The target is a Rieske domain-containing protein from Gammaproteobacteria.

Target sequence: MSDKLISTELPVQKNPNESSLEDGWHKVATSDAIKNGEALQVDNFATQLVVWRGEDGKVRALDLYCKHMGAALSCGEVDGNGIRCPFHAWKWNEEGNCDDIPYAKKIPTKAVTRSWQVKEESNDIMVMLQKA

Starting binder sequence: SETKFVRDSKKITRELVKEIIIEGKDPIEAGKKYREEFKELLKKVDKKDPKNLAILKRQRDFFKEWKEEFKKDQPEIAKIIEEEEKDVEEILAQ

Co-folded model of the target and the binder:
């Protein structure tokens, strides 16, 4: 990006159906790129992802941008097996549901984001693309 | 490449979690304190950084949506969100 231009364009979650990638499993990272309690932004997929490793050692993937505040979840913090948004600490689980809002008794029913199937195979972290 | 605004926001977010979950403080009072600290961070945000500007515009839009989700059942939370929305709108208008 040019240093002389101030961008007003907002980053958006790309529509994976518009990607030229084929359906199927895609390598997004090596296993050692993400230690327990770490999160990584992935841009080499059909849409931007956050991929993180929970306390149980399992990798998980969601759409990158938080449904609550629009922040990149890769800037948040892993908490147990979920990931917390850097603003207000809304916690998202691997199924894409918000399951904790520290200051609220009820979770709004709209607090859902897209989750992605993930596996680790031969030191590769793979994410399943299945376009509509 | 997270900005200073995001790093500082993470610090006050950690304190919010600590106050409520670990220290057992009243969630509404912790939320009000968080809002005051967020307002102070907004005074310092570098709006010339396009990453920060994008975050602020998204926050404004999301606060408008989420306050409605809380209004009926948790109106004190909706009020805090509305105050945060106004804080962001003021910064964007400058």
């Amino acid at each position: 990006m040019s240093d002389k231009l101030i961008s007003t364009e907002l980053p958006v979650q790309k529509n994976p159906n518009e990607s030229s990638l084929e359906d199927g499993w895609h390598k997004v990272a090596t296993s050692d790129a993400i230690k327990n309690g770490e999160a990584l932004q992935v841009d080499n997929f059909a849409t931007q992802l956050v991929v993180w490793r929970g306390e149980d050692g399992k990798v998980r993937a969601l759409d990158l941008y938080c449904k609550h505040m629009g922040a990149a979840l890769s800037c948040g913090e892993v908490d147990g097996n979920g990931i917390r948004c850097p603003f207000h600490a809304w916690k998202w689980n691997e199924e894409g549901n918000c399951d904790d809002i520290p200051y609220a008794k009820k979770i709004p029913t709209k607090a859902v984001t897209r989750s992605w199937q993930v596996k680790e195979e031969s030191n590769d972290i793979m994410v399943m693309l299945q376009k509509a | 490449s997270e900005t200073k605004f995001v790093r500082d926001s993470k610090k006050i977010t950690r304190e919010l979690v600590k106050e409520i979950i670990i220290e057992g403080k009243d969630p509404i009072e912790a939320g009000k304190k968080y809002r005051e600290e967020f307002k102070e961070l907004l005074k310092k945000v570098d709006k010339k950084d396009p990453k920060n500007l994008a975050i602020l515009k998204r926050q404004r839009d999301f606060f408008k949506e989420w306050k409605e989700e809380f209004k009926k059942d948790q109106p004190e939370i909706a009020k805090i969100i509305e105050e945060e929305e106004k804080d962001v709108e003021e910064i964007l208008a400058q």

All structures and binding outcomes here are predicted by computation, and none is measured in an experiment.

## Variant 1

Val6Met + Leu16Arg + Phe62Val + Glu84Lys is predicted to bind less strongly than the starting design, our first baseline. Binder Leu16 rests against target His88 and Tyr103, and binder Glu84 hydrogen-bonds to that same histidine. Their positively charged replacements keep none of these contacts, and the smaller Val62 loses target Gly70. Several losses could contribute, so no single change can be blamed.

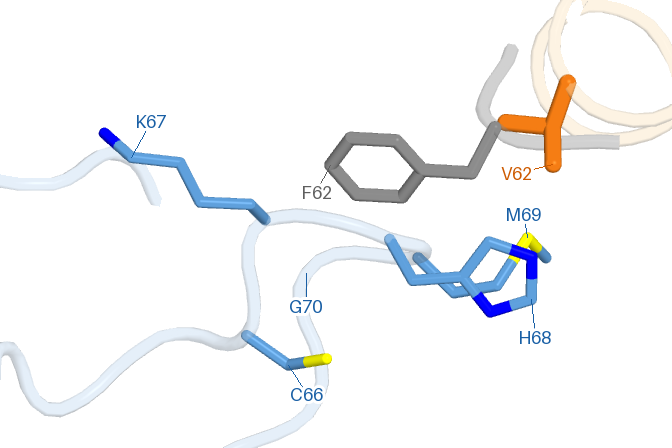
Phe62Val, with the old side chain in gray, the new one in orange, and target residues including His68, Met69 and Gly70 in blue. Only one of the repeated predictions is pictured each time, with dashes for its possible hydrogen bonds; some don't hold up in repeat predictions, and the text doesn't count them.

## Variant 2

Lys10Ser + Glu69Asp appears to have little effect on predicted binding, and the baseline stays. Binder Ser10 keeps the hydrogen bond to the backbone of target Cys75, while the shorter Asp69 loses the salt bridge to target Lys110. New packing by binder Glu2 and Val6 may compensate.

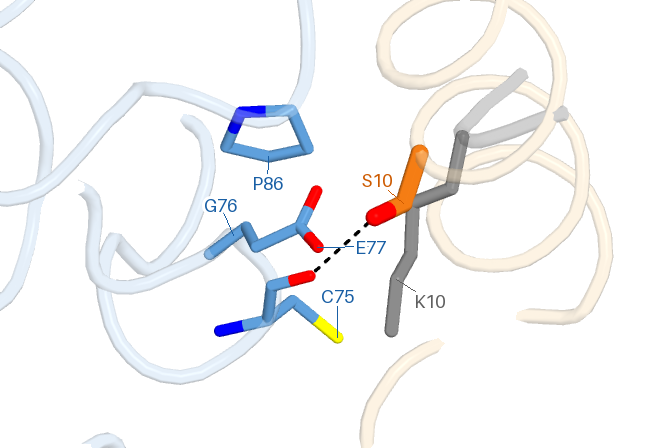
Lys10Ser beside target Cys75, Gly76, Glu77 and Pro86.

## Variant 3

Predicted binding after Pro27Phe + Ile77Phe is worse than that of the baseline. Both original binder residues lie against target Tyr103. Two bulky rings may crowd that spot, but the complex cannot be modelled reliably, so this remains a guess.

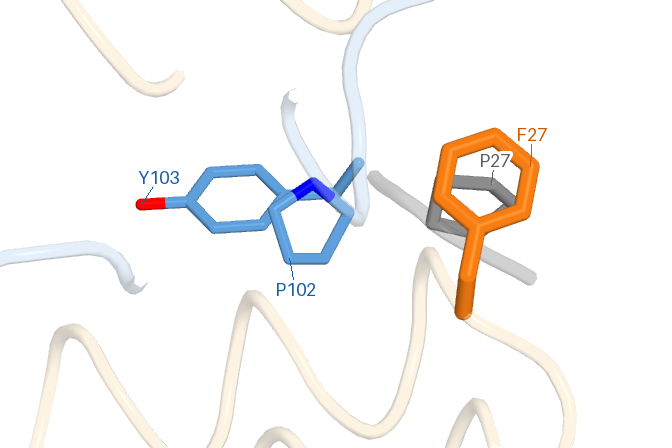
Pro27Phe with target Pro102 and Tyr103.

## Variant 4

The short version for Lys10Tyr + Arg14Met: binding is expected to worsen. Binder Tyr10 trades a hydrogen bond to the backbone of target Cys75 for one to target Glu77. Uncharged Met14 cannot replace arginine's salt bridge to that glutamate, a plausible source of the decline.

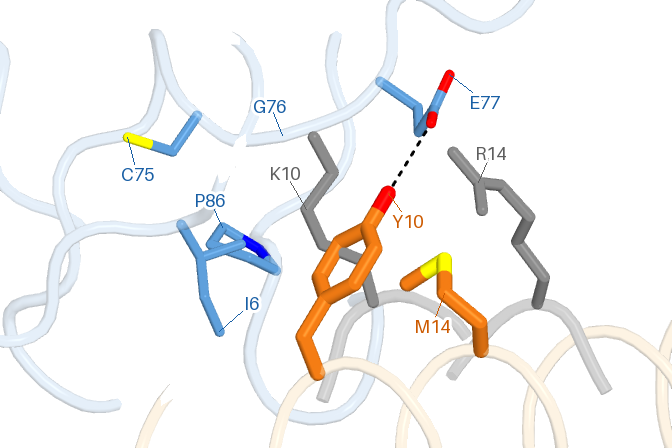
Lys10Tyr + Arg14Met near target Cys75, Glu77 and Pro86.

## Variant 5

For Val6Ile's neighbouring helical turn and a distant loop, the changes are Ser9Trp + Gln74Phe, and the modelled interface binds worse. Binder Trp9 touches target Phe87, as serine does. Binder Phe74 reaches target Ile107 and Pro108 but gives up glutamine's hydrogen bonds to the target backbone at Lys105 and Lys106. Extra nonpolar contact may not repay the loss of those polar partners.

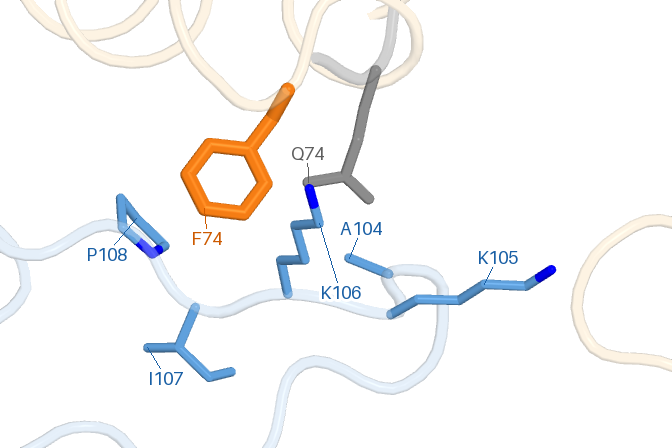
Gln74Phe along target residues Ala104 to Pro108.

## Variant 6

Val6Ile + Lys10Tyr + Arg14Phe + Glu84Leu is predicted to bind far less strongly than the baseline. It removes binder side chains that make polar links to target Cys75, Glu77 and His88. Losing these together may be the cause, although the variant's placement is too uncertain to read new contacts.

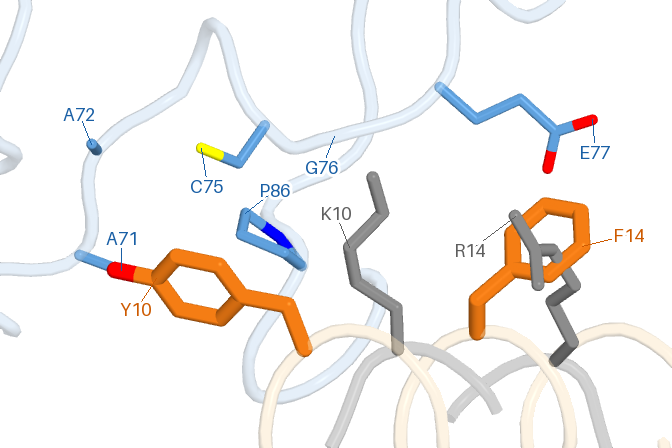
Lys10Tyr + Arg14Phe with target Cys75, Glu77 and Pro86.

## Variant 7

Ile21Ala + Ile81Tyr appears to improve predicted binding, and both changes enter the baseline. Binder Ile81 has no lasting contact with the target, whereas the longer Tyr81 lies against target Tyr103 and hydrogen-bonds to it and to target His68. Ala21 merely gives up glancing contacts with target Arg84 and Asp100. Tyrosine's reach is the likelier explanation, though it is not tested alone.

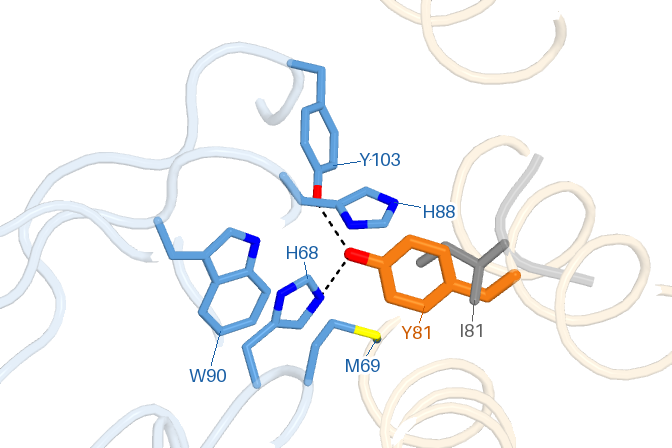
Ile81Tyr among target His68, Met69, His88, Trp90 and Tyr103.

## Variant 8

Computed binding after Tyr34Gln + Lys51Gln + Leu53Lys + Glu69Arg falls below that of the new baseline. Binder Gln34 loses tyrosine's hydrogen bond to the backbone of target His88 and only grazes that residue. Arg69 puts a positive charge beside target Lys110, where there was a salt bridge. Either could hurt, while binder positions 51 and 53 stay out of contact.

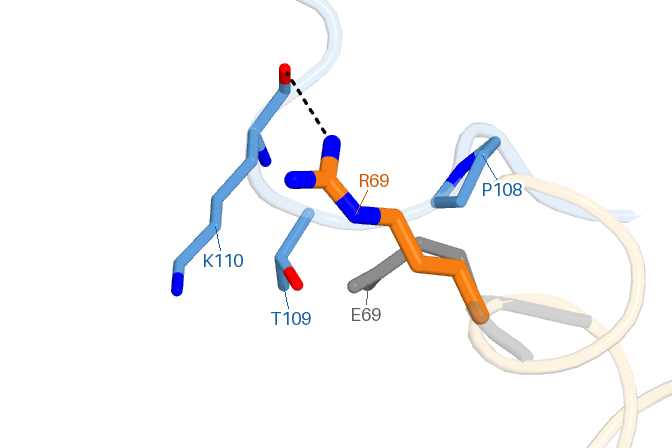
Glu69Arg beside target Pro108, Thr109 and Lys110.

## Variant 9

In brief, Gln74Asp + Ile77Leu is expected to weaken binding. Binder Leu77 keeps isoleucine's partners, but Asp74 loses the hydrogen bond to the backbone of target Lys106, and binder Tyr81 parts from target Tyr103. Together with variant 5, this suggests that glutamine's length and neutral amide suit this target loop.

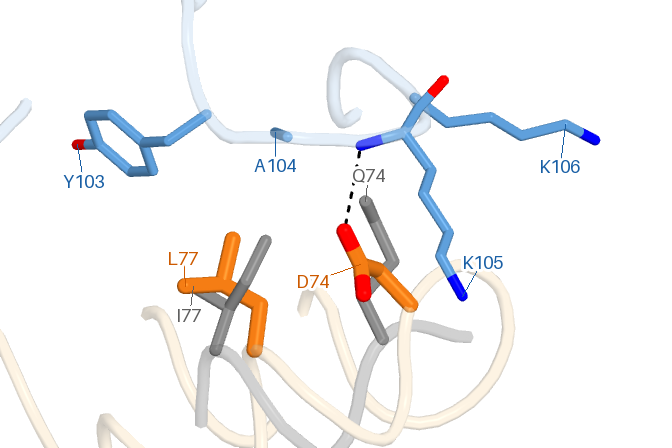
Gln74Asp + Ile77Leu along target residues Tyr103 to Lys106.

## Variant 10

With Phe63Leu + Glu65Trp, the modelled interface binds far better, and both changes are carried forward. Binder Glu65 has no stable partner in the baseline. Trp65 spreads across target Thr8 to Pro11 and Lys110, with hydrogen bonds to the backbone of Thr8 and Glu9. Binder Leu63 keeps target Met69 but releases His88. The broad indole ring is a tempting explanation, yet the smaller leucine may also help the helix settle.

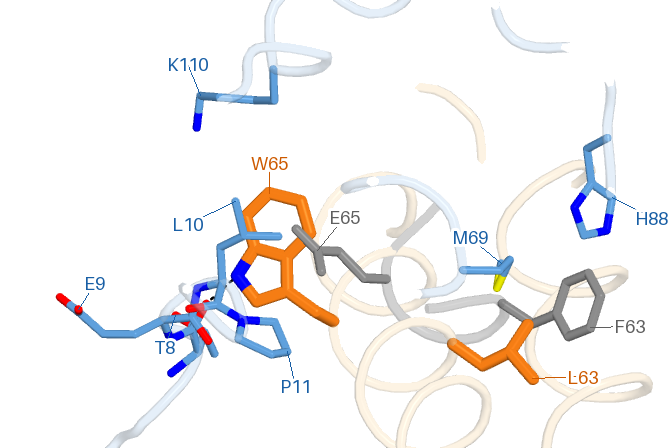
Phe63Leu + Glu65Trp with target Thr8 to Pro11, Met69, His88 and Lys110.

## Variant 11

Thr13Asn + Ala21Lys + Gly31Leu + Phe62Leu is predicted to bind more strongly than the baseline, and replaces it. Binder Asn13, whose amide can both donate and accept hydrogen bonds, engages the target backbone at Cys85, Pro86 and His88, where threonine engages Pro86 and Phe87. Lys21 forms a salt bridge with target Asp100, and Leu31 adds packing against target Tyr103. These gains may together outweigh the smaller footprint of Leu62, which retains only target His68 and Met69.

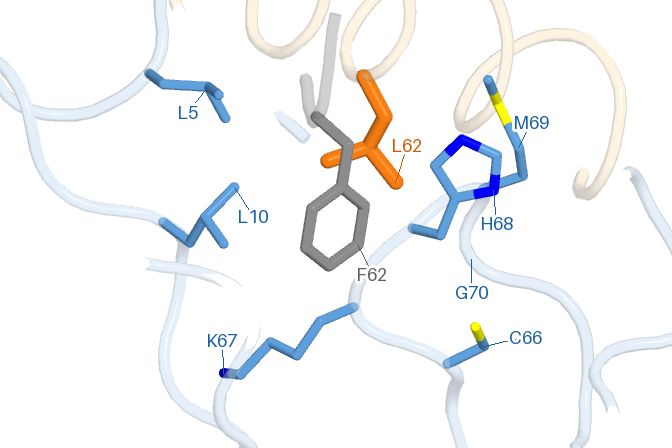
Phe62Leu near target Leu10, Lys67, His68, Met69 and Gly70.

## Variant 12

Leu62Tyr + Trp65Asp appears to leave predicted binding about the same, and is not kept. Binder Asp65 loses all of tryptophan's contacts, but Tyr62 adds target Lys67 and Gly70, and binder Glu69 regains its salt bridge to target Lys110. Trp65 thus seems dispensable when its neighbours make up the difference.

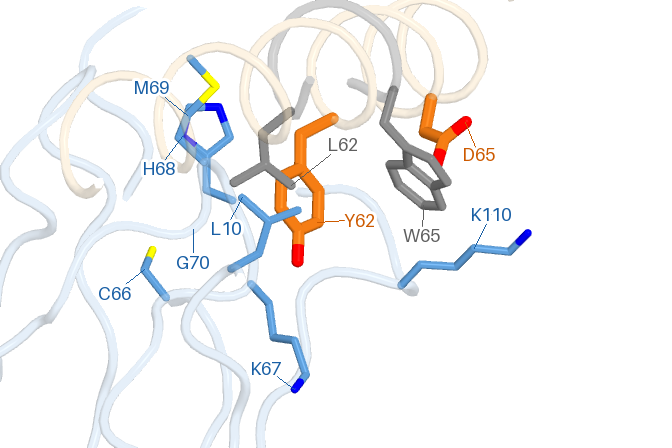
Leu62Tyr + Trp65Asp with target Leu10, Lys67 to Gly70, and Lys110.

## Variant 13

Computed binding after Asp73Leu + Tyr81Phe is on par with that of the baseline, which stands. Binder Leu73 exchanges a salt bridge to target Lys106 for packing against that lysine and target Pro108. Phe81 loses tyrosine's hydrogen bonds but nestles among target His88, Trp90 and Tyr103, so the hydroxyl does not look essential.

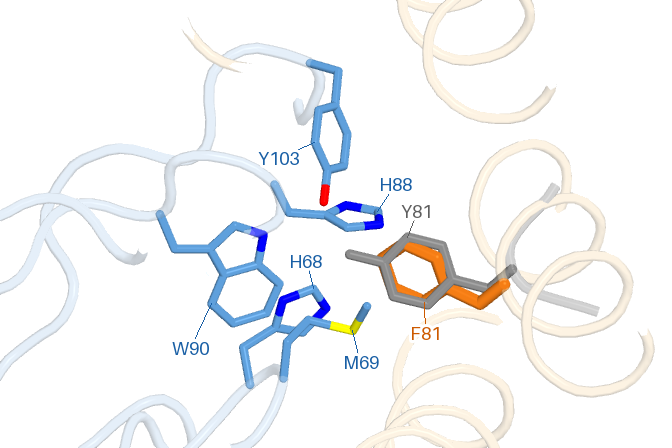
Tyr81Phe among target His68, His88, Trp90 and Tyr103.

## Variant 14

The short version for Val6Ile + Ile77Val: no real change in expected binding, so neither is adopted. Binder Ile6, larger by one carbon, gains target Cys75, while Val77, smaller by one, loses target Ala104. These modest hydrophobic changes may each be tolerated, or may cancel.

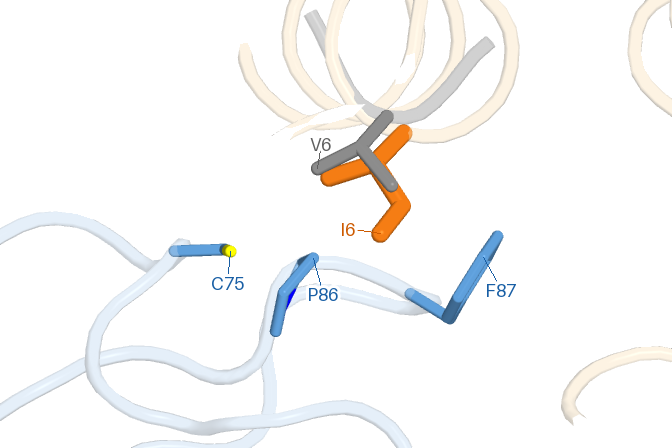
Val6Ile beside target Cys75, Pro86 and Phe87.

## Variant 15

For Pro27Glu + Lys64Tyr + Ile77Val + Tyr81Asn, the modelled interface binds far worse. Binder Asn81 loses tyrosine's contacts with target His68, Met69, His88 and Tyr103, and Val77 again drops target Ala104. Glu27 still meets target Tyr103, but brings a charge in place of a rigid, nonpolar ring. Tyr64 stays clear of the target. The combined disturbance around Tyr103 may matter more than any one change.

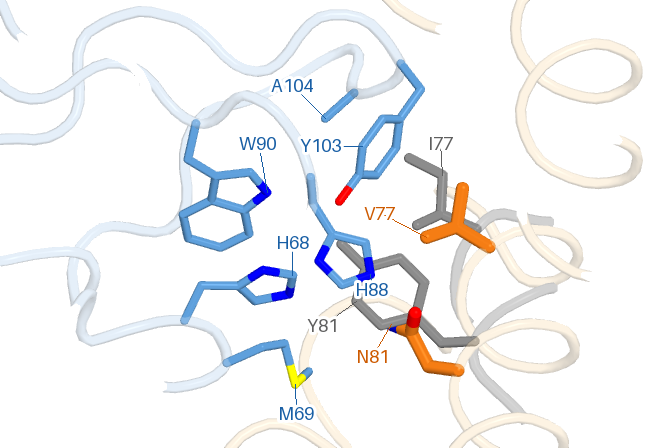
Ile77Val + Tyr81Asn with target His68, His88, Tyr103 and Ala104.

## Variant 16

Ser9Tyr + Asn13Val + Asp61Met + Leu63Trp is predicted to bind less strongly than the baseline. Binder Tyr9 and Trp63 both gain contact with target His88, and Met61 only brushes the target. However, binder positions 9 and 13 lose their hydrogen bonds to the target backbone around Pro86. As in variant 5, added bulk seems a poor substitute for polar pairing.

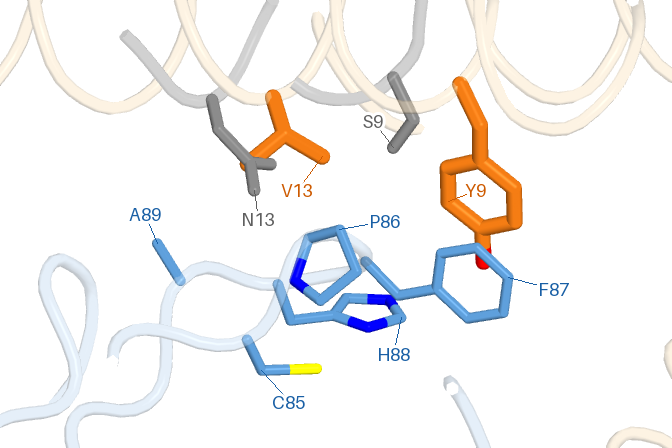
Ser9Tyr + Asn13Val along target residues Cys85 to Ala89.

## Variant 17

Lys10Asn + Lys64Asn + Trp66Ile + Tyr81Ser appears to have little effect on predicted binding, and the baseline stays. Binder Asn10 preserves the hydrogen bond to target Cys75, and Asn64 makes no contact. Yet Ile66 keeps only target Trp90 from tryptophan's many partners, and Ser81 disengages. There are small gains elsewhere, including a hydrogen bond from binder Arg58 to the backbone of target Pro11, but the contacts do not explain why such losses are tolerated.

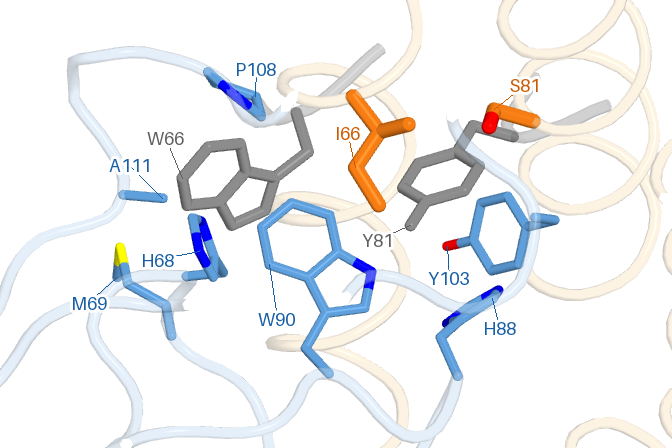
Trp66Ile + Tyr81Ser with target His68, Trp90, Tyr103 and Pro108.

## The best design and what the target favors

Variant 11 is the best overall, with a confidently modelled interface and far better predicted binding than the start. Relative to the start, it carries Thr13Asn + Ile21Lys + Gly31Leu + Phe62Leu + Phe63Leu + Glu65Trp + Ile81Tyr.

Final binder sequence: SETKFVRDSKKINRELVKEIKIEGKDPIEALKKYREEFKELLKKVDKKDPKNLAILKRQRDLLKWWKEEFKKDQPEIAKIYEEEEKDVEEILAQ

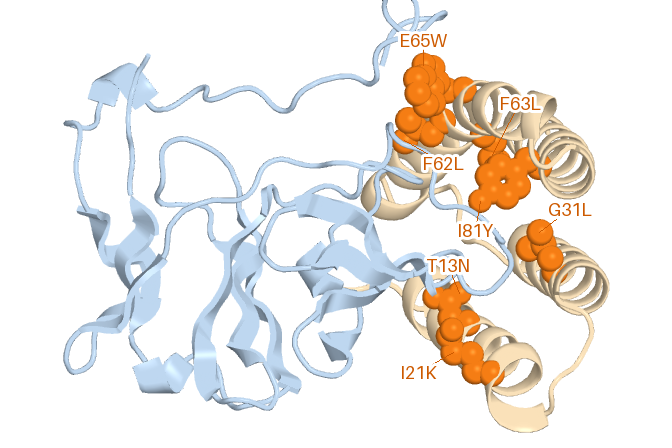
The whole final complex, with the target in pale blue, the binder in pale orange, and side chains that differ from the start as orange spheres.

Every variant combines changes, so preferences at single positions are inferences. The predictions favor polar side chains where the target offers backbone: binder Ser9, Asn13 and Tyr34 along target Cys85 to His88, a hydrogen-bond donor at binder position 10 for target Cys75, and binder Gln74 for target Lys105 and Lys106. They also favor binder Arg14 and Lys21 opposite target Glu77 and Asp100, and binder Glu84 beside target His88.

For packing, they favor nonpolar, nonaromatic residues at binder positions 16, 27, 31 and 77 around target Tyr103, joined by an aromatic ring at 81, and leucines at binder positions 62 and 63 against target Met69. Binder Trp65 and Trp66 cover a broad surface, although they, like Tyr81, can be replaced in some combinations. The predictions argue against adding charge or large rings at binder positions 16, 27 and 77, placing a positive charge next to target Lys110, and trading hydrogen bonds to the target backbone for bulk.